# Fitting a helical minibinder to acetyl-CoA acetyltransferase

How do you cover a greasy patch of protein while accommodating the charges around it? This site on a Paenibacillus protein listed as acetyl-CoA acetyltransferase mixes nonpolar strand residues with acidic and basic side chains, which are costly to take out of water without a partner.

Target sequence: MSLSPYSSGMPAQPVLYQAEPHVAQTLHNIRDRVSQICKKYRNQSVRVQMLDGSVYEGVLTHCEKGMLYISVTYPPSHHRQSRGLYYSNAILPLVLYELLVITLLYT

Starting binder, 78 residues: DLRFYRRMPRRVRRELREIARTYREDVRRGLSPELLEYVRSRFVAGAMRAMIENFPDEGLSLEEMRRIAEEMADALFQ

In silico complex, binder last:
């Protein structure tokens, strides 16, 4: 059984659907385009609209492996107030393939 | 490290498991690297957001959250 029952030509798990090649190329182009935007507009304020209707405003930091990272400022927590600090930043990961619009907010 | 995964709300864990199942099926079917990256990115982003929302007092940095989310993906995608 270590050989040959599968040599009959029947695949163990046949492909029922495969996206057309142009879909893969489109995703590749999106990743390249967004990566270039991240390099050019790093550390700039942006508004990001996602396909699901979500909107985020913050500082564009970088892209990595299908992710776009945006830094937003959280309101200070009560615990942080007791230490004398007045803010904290959080970086949110956004799936770059689900971006709809990136808008530069200021020059 | 699955400690944070087990502490997540049940709905979040179910969503992450469904993404992992999709990834495993897509790998088995030989789908393109870009589609695989998309599905993995959905998992990692979802796990990181869940950690941000549910564990703010843990003091996790971005890199720690990303590493933990990637470890979850590696464990669940197997």

The structures and binding effects here are plausible, but all are computed rather than measured. Each step mutates the parent sequence, meaning the best design so far. Target residues are labelled as such, and all others belong to the binder.

## Step 1: A45K+I52K

What do two lysines do in helix 3?

Prediction: The variant ranks worse. A45 rests against target M67 and P93, while I52 grazes target I91, L92 and P93. With the lysines, no reliable binding arrangement emerges, probably because charge suits this nonpolar patch poorly.

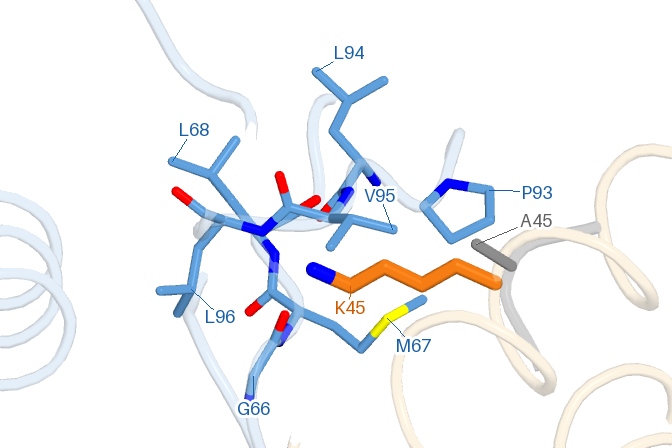
A45K overlaid on the parent's pose near target M67 and P93, with the old side chain gray, the new one orange and target residues blue. Dashes in these pictures mark polar contacts in a single prediction; the text follows the consensus of the predictions, so the two can differ.

## Step 2: S41A

Does the serine hydroxyl in helix 3 matter?

Prediction: Without it, the binder is predicted to bind far more tightly, and S41A is kept. Serine hydrogen-bonds to the backbone of target K65 and touches target V95, whereas alanine sits against target G66. The smaller side chain may let the helix settle closer, outweighing the lost bond and A45's lost contact with target M67.

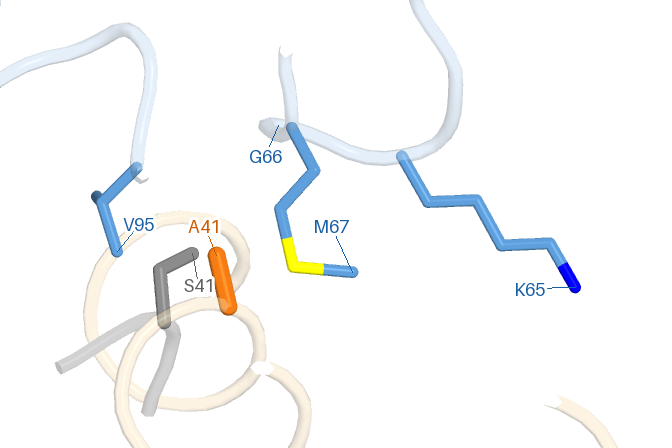
S41A beside target K65, G66, M67 and V95.

## Step 3: Y38L

Can leucine stand in for tyrosine in helix 3?

Prediction: A far weaker binder is expected. Y38 lies against target L27, V95, Y97 and E98, hydrogen-bonding to the last. Leucine has neither the broad ring nor the hydroxyl, which may explain why the binder's placement becomes uncertain.

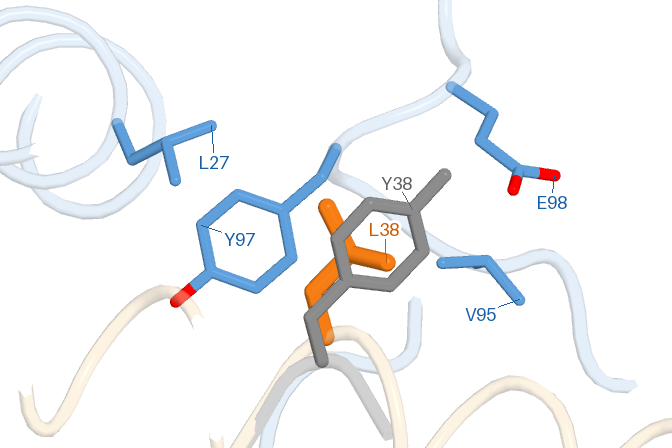
Y38L among target L27, V95, Y97 and E98.

## Step 4: S32T+R42K

What comes of two conservative swaps?

Prediction: The ranking hardly moves, and the parent sequence stays. Loop residue T32 meets target A24 more fully than serine does. In helix 3, K42 retains arginine's contact with target V95 and adds a salt bridge to target E98. Extra contacts need not bring a net gain.

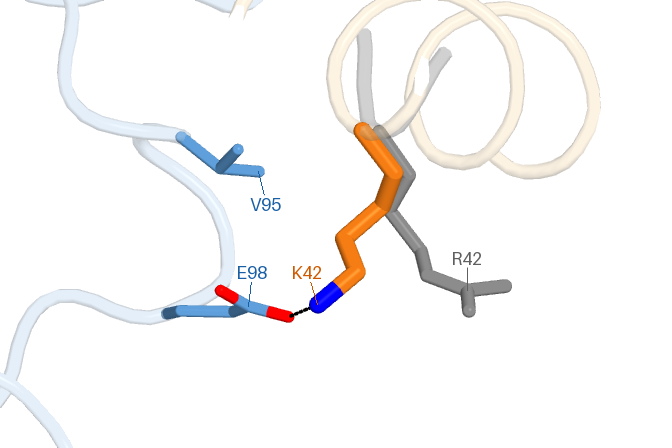
R42K beside target V95 and E98.

## Step 5: E34R

What if a charge in helix 3 is reversed?

Prediction: This mutation ranks far worse. E34 leans on target L27 and H28 and hydrogen-bonds to the histidine. Arginine yields no dependable model of the complex, perhaps because it is longer and cannot replace glutamate as a hydrogen-bond acceptor.

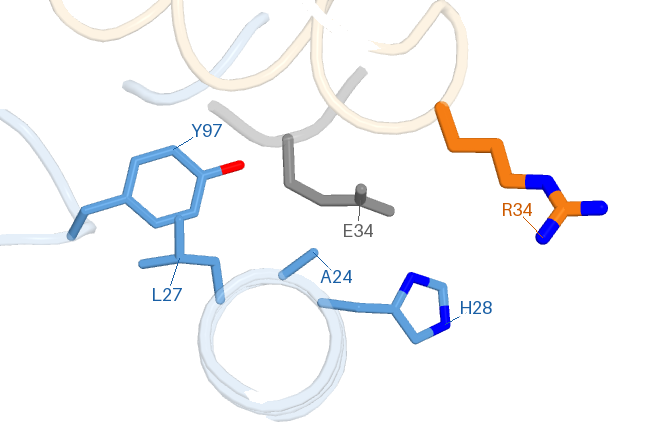
E34R overlaid on the parent's pose near target L27 and H28.

## Step 6: M8F+L31D

How does the binder respond to two loop mutations?

Prediction: It is expected to be a stronger binder, so both carry forward. Neither position touches the target consistently, before or after. Elsewhere, E34 gains contact with target Y97, and E37 hydrogen-bonds to the backbone of target G66. The effect may be indirect and cannot be assigned to either mutation.

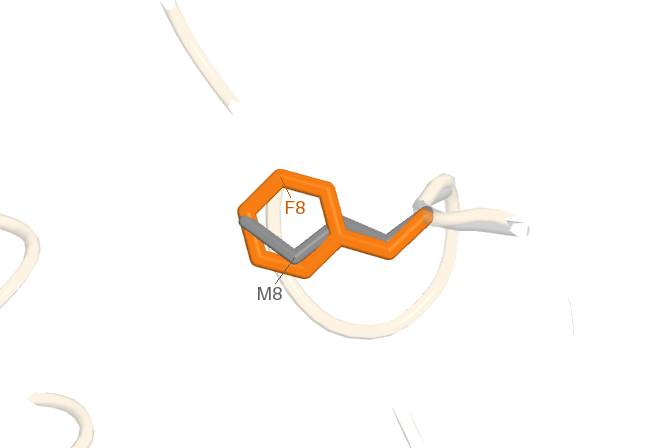
M8F, with the old binder overlaid on the new pose and no target residue nearby.

## Step 7: R66N

Can a neutral amide replace arginine in helix 4?

Prediction: The variant is predicted to bind more weakly. R66 forms a salt bridge with target E64, while the shorter, uncharged asparagine finds no lasting partner on the target. The charge pair appears useful.

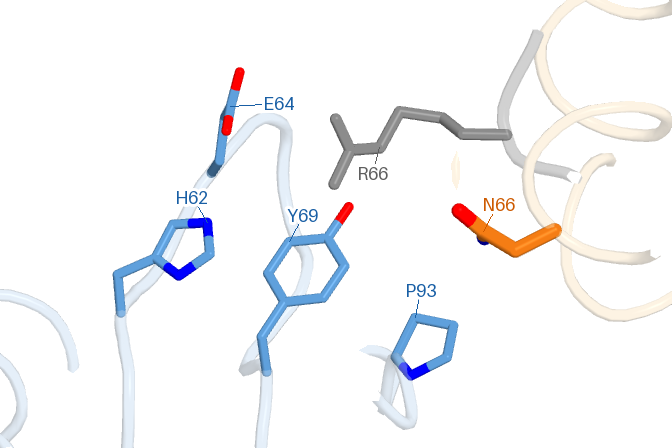
R66N with target H62, E64, Y69 and P93.

## Step 8: M48E+R66E

What happens with a new glutamate in each of helices 3 and 4?

Prediction: The pair ranks far worse. M48 normally covers target P93 and R66 pairs with target E64, but this variant cannot be placed reliably. Burying a charge against proline and setting two acids face to face could both contribute.

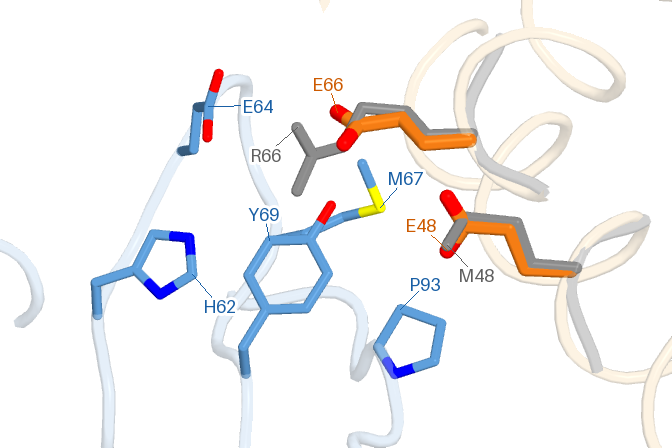
M48E+R66E overlaid on the parent's pose near target E64 and P93.

## Step 9: L35E+E58D

What about adding an acid to helix 3 and shortening one in a loop?

Prediction: Binding is expected to be far weaker. L35 contacts target L27, whereas E58 has no regular target partner. The variant's binding geometry is unresolved. Losing the leucine pairing is a likely cause, though neither mutation is tested alone.

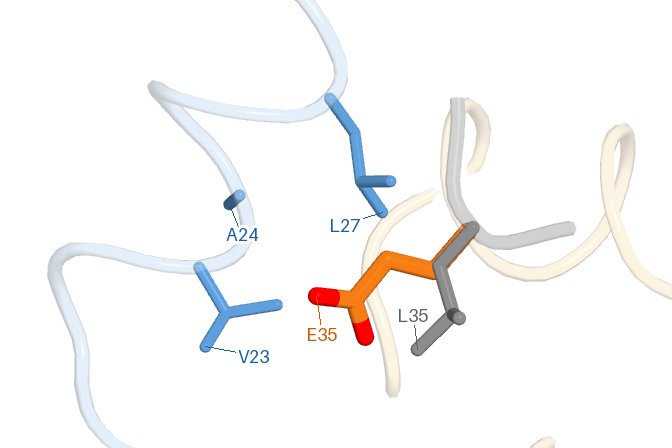
L35E overlaid on the parent's pose near target V23, A24 and L27.

## Step 10: A73F

How does a large ring fare in place of alanine in helix 4?

Prediction: It ranks worse. Neither residue holds a target contact. Elsewhere, A41 gains target V95, A45 regains target M67, and E70 forms a salt bridge with target K65. These gains leave the decline unexplained.

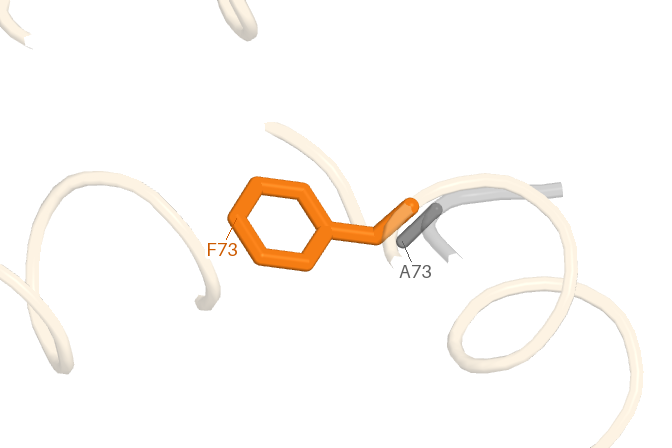
A73F, with no target residue close enough to draw.

## Step 11: L62A+F77L

What follows from trimming two nonpolar side chains in helix 4?

Prediction: The ranking is essentially unchanged, and neither mutation is adopted. L62 touches target Y69 and I91, while alanine reaches only the isoleucine. Position 77 stays off the interface. New contacts from A41 to target M67 and V95, and from A45 to target M67, may compensate.

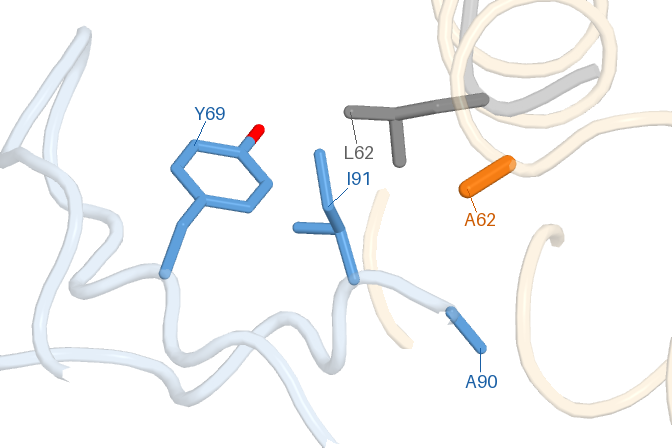
L62A beside target Y69, A90 and I91.

## Step 12: M65Q

Does a polar replacement for methionine in helix 4 make a difference?

Prediction: Expected binding is about the same, so the parent sequence stands. Neither side chain engages the target steadily. A salt bridge that the current parent makes between R42 and target E98 disappears, apparently at little cost.

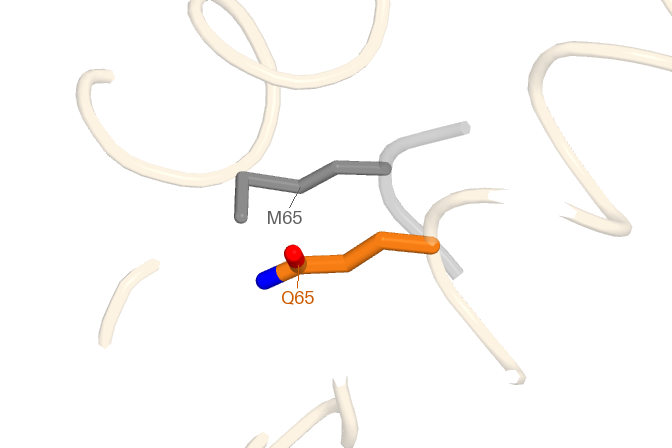
M65Q, with no target residue in drawing range.

## Step 13: L35F+E37A

What if one helix 3 side chain grows while another shrinks?

Prediction: The design is predicted to bind far more weakly. In the parent sequence, L35 meets target L27, and E37 forms a salt bridge with target R31 plus hydrogen bonds to target Y97 and the target G66 backbone. The variant has no trustworthy placement. Alanine cannot sustain that network, though crowding by phenylalanine may also matter.

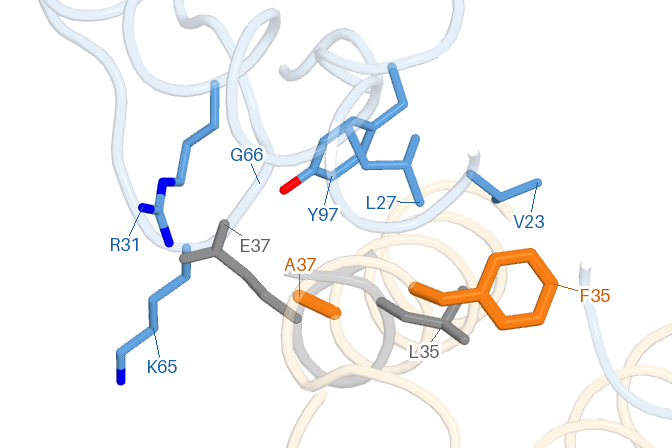
L35F+E37A among target L27, R31, G66 and Y97.

## Step 14: A73L+F77L

How do two leucines suit helix 4?

Prediction: They rank better and join the parent sequence. Neither position makes a persistent target contact, and R42 loses its salt bridge to target E98, so the interface offers no explanation. Given the A73F result, moderate growth at 73 with shrinkage at 77 might improve the binder's own packing.

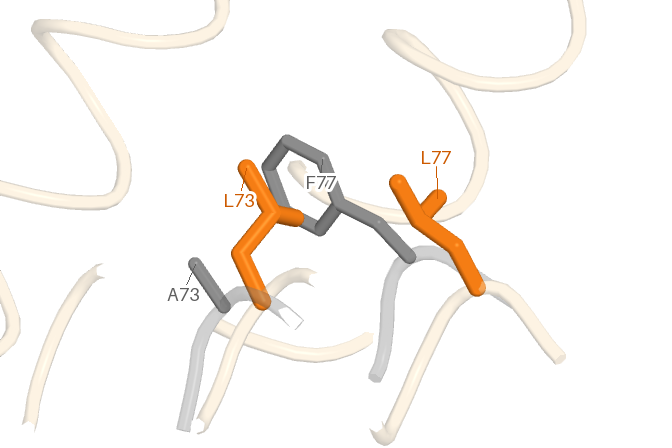
A73L+F77L, with no target residue near enough to show.

## Step 15: L62F+M65Q

What does an aromatic ring at 62 do alongside glutamine at 65?

Prediction: Tighter binding is predicted, and both are kept. F62 retains target Y69 and I91 and adds target H62, while Q65 stays off the interface. A41 and A45 pick up target M67 and M48 reaches target Y69, although E34 loses target Y97. Since M65Q alone is neutral on an earlier parent, the wider ring is the likelier contributor.

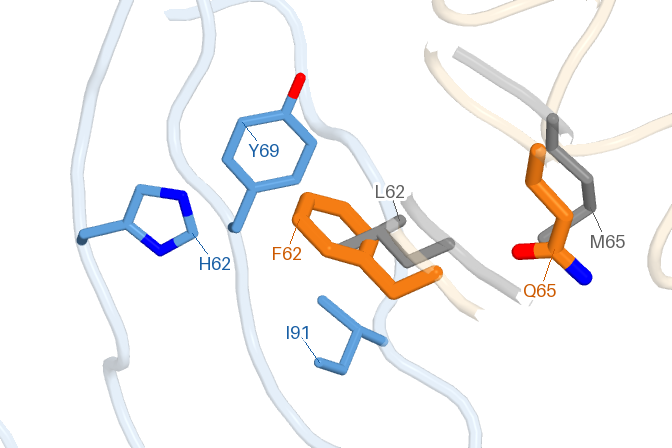
L62F+M65Q with target H62, Y69 and I91.

## Step 16: A45P

What is the effect of proline within helix 3?

Prediction: The mutant ranks far worse. A45 nestles against target M67 and P93, and with proline the complex is no longer well defined. Proline lacks the backbone NH needed for helical hydrogen bonding, so it probably distorts the main binding helix.

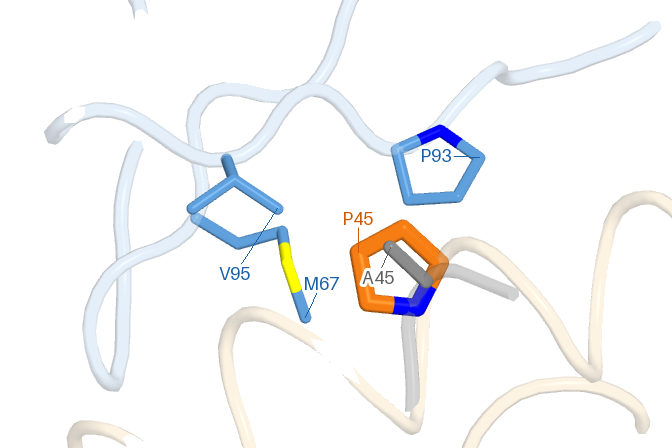
A45P overlaid on the parent's pose near target M67, P93 and V95.

## The resulting design: M8F+L31D+S41A+L62F+M65Q+A73L+F77L

The best design comes from step 15. It ranks far better than the start, and its interface is modelled with confidence.

Final sequence: DLRFYRRFPRRVRRELREIARTYREDVRRGDSPELLEYVRARFVAGAMRAMIENFPDEGLSFEEQRRIAEEMLDALLQ

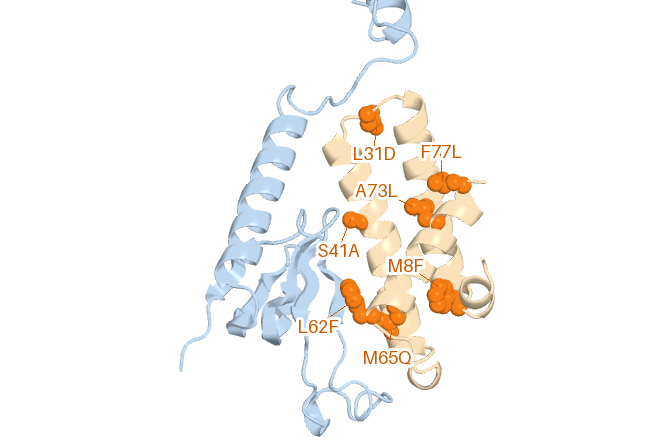
The final complex, with the target pale blue, the binder pale orange and side chains that differ from the start as orange spheres.

## What this target wants

The predictions favor an intact helix 3 with small nonpolar residues at its center: A41 and A45 against target G66, M67, P93 and V95. Larger nonpolar residues flank them, with L35 on target L27, V44 on target M67, and M48 on target Y69 and P93.

The favored polar groups have specific partners: E34 with target H28, E37 with target R31 and Y97, and aromatic Y38 with target E98. Helix 4 does best with a ring at 62 and a positive charge at 66 facing target E64. The final model also pairs R49 with target Y56 and E70 with target K65, though neither is tested. Positions away from the interface can help too.

The predictions argue against putting charges on the nonpolar patches, reversing the charges at 34 or 66, stripping the polar groups from 37 or 38, and placing proline in the middle of the binding helix.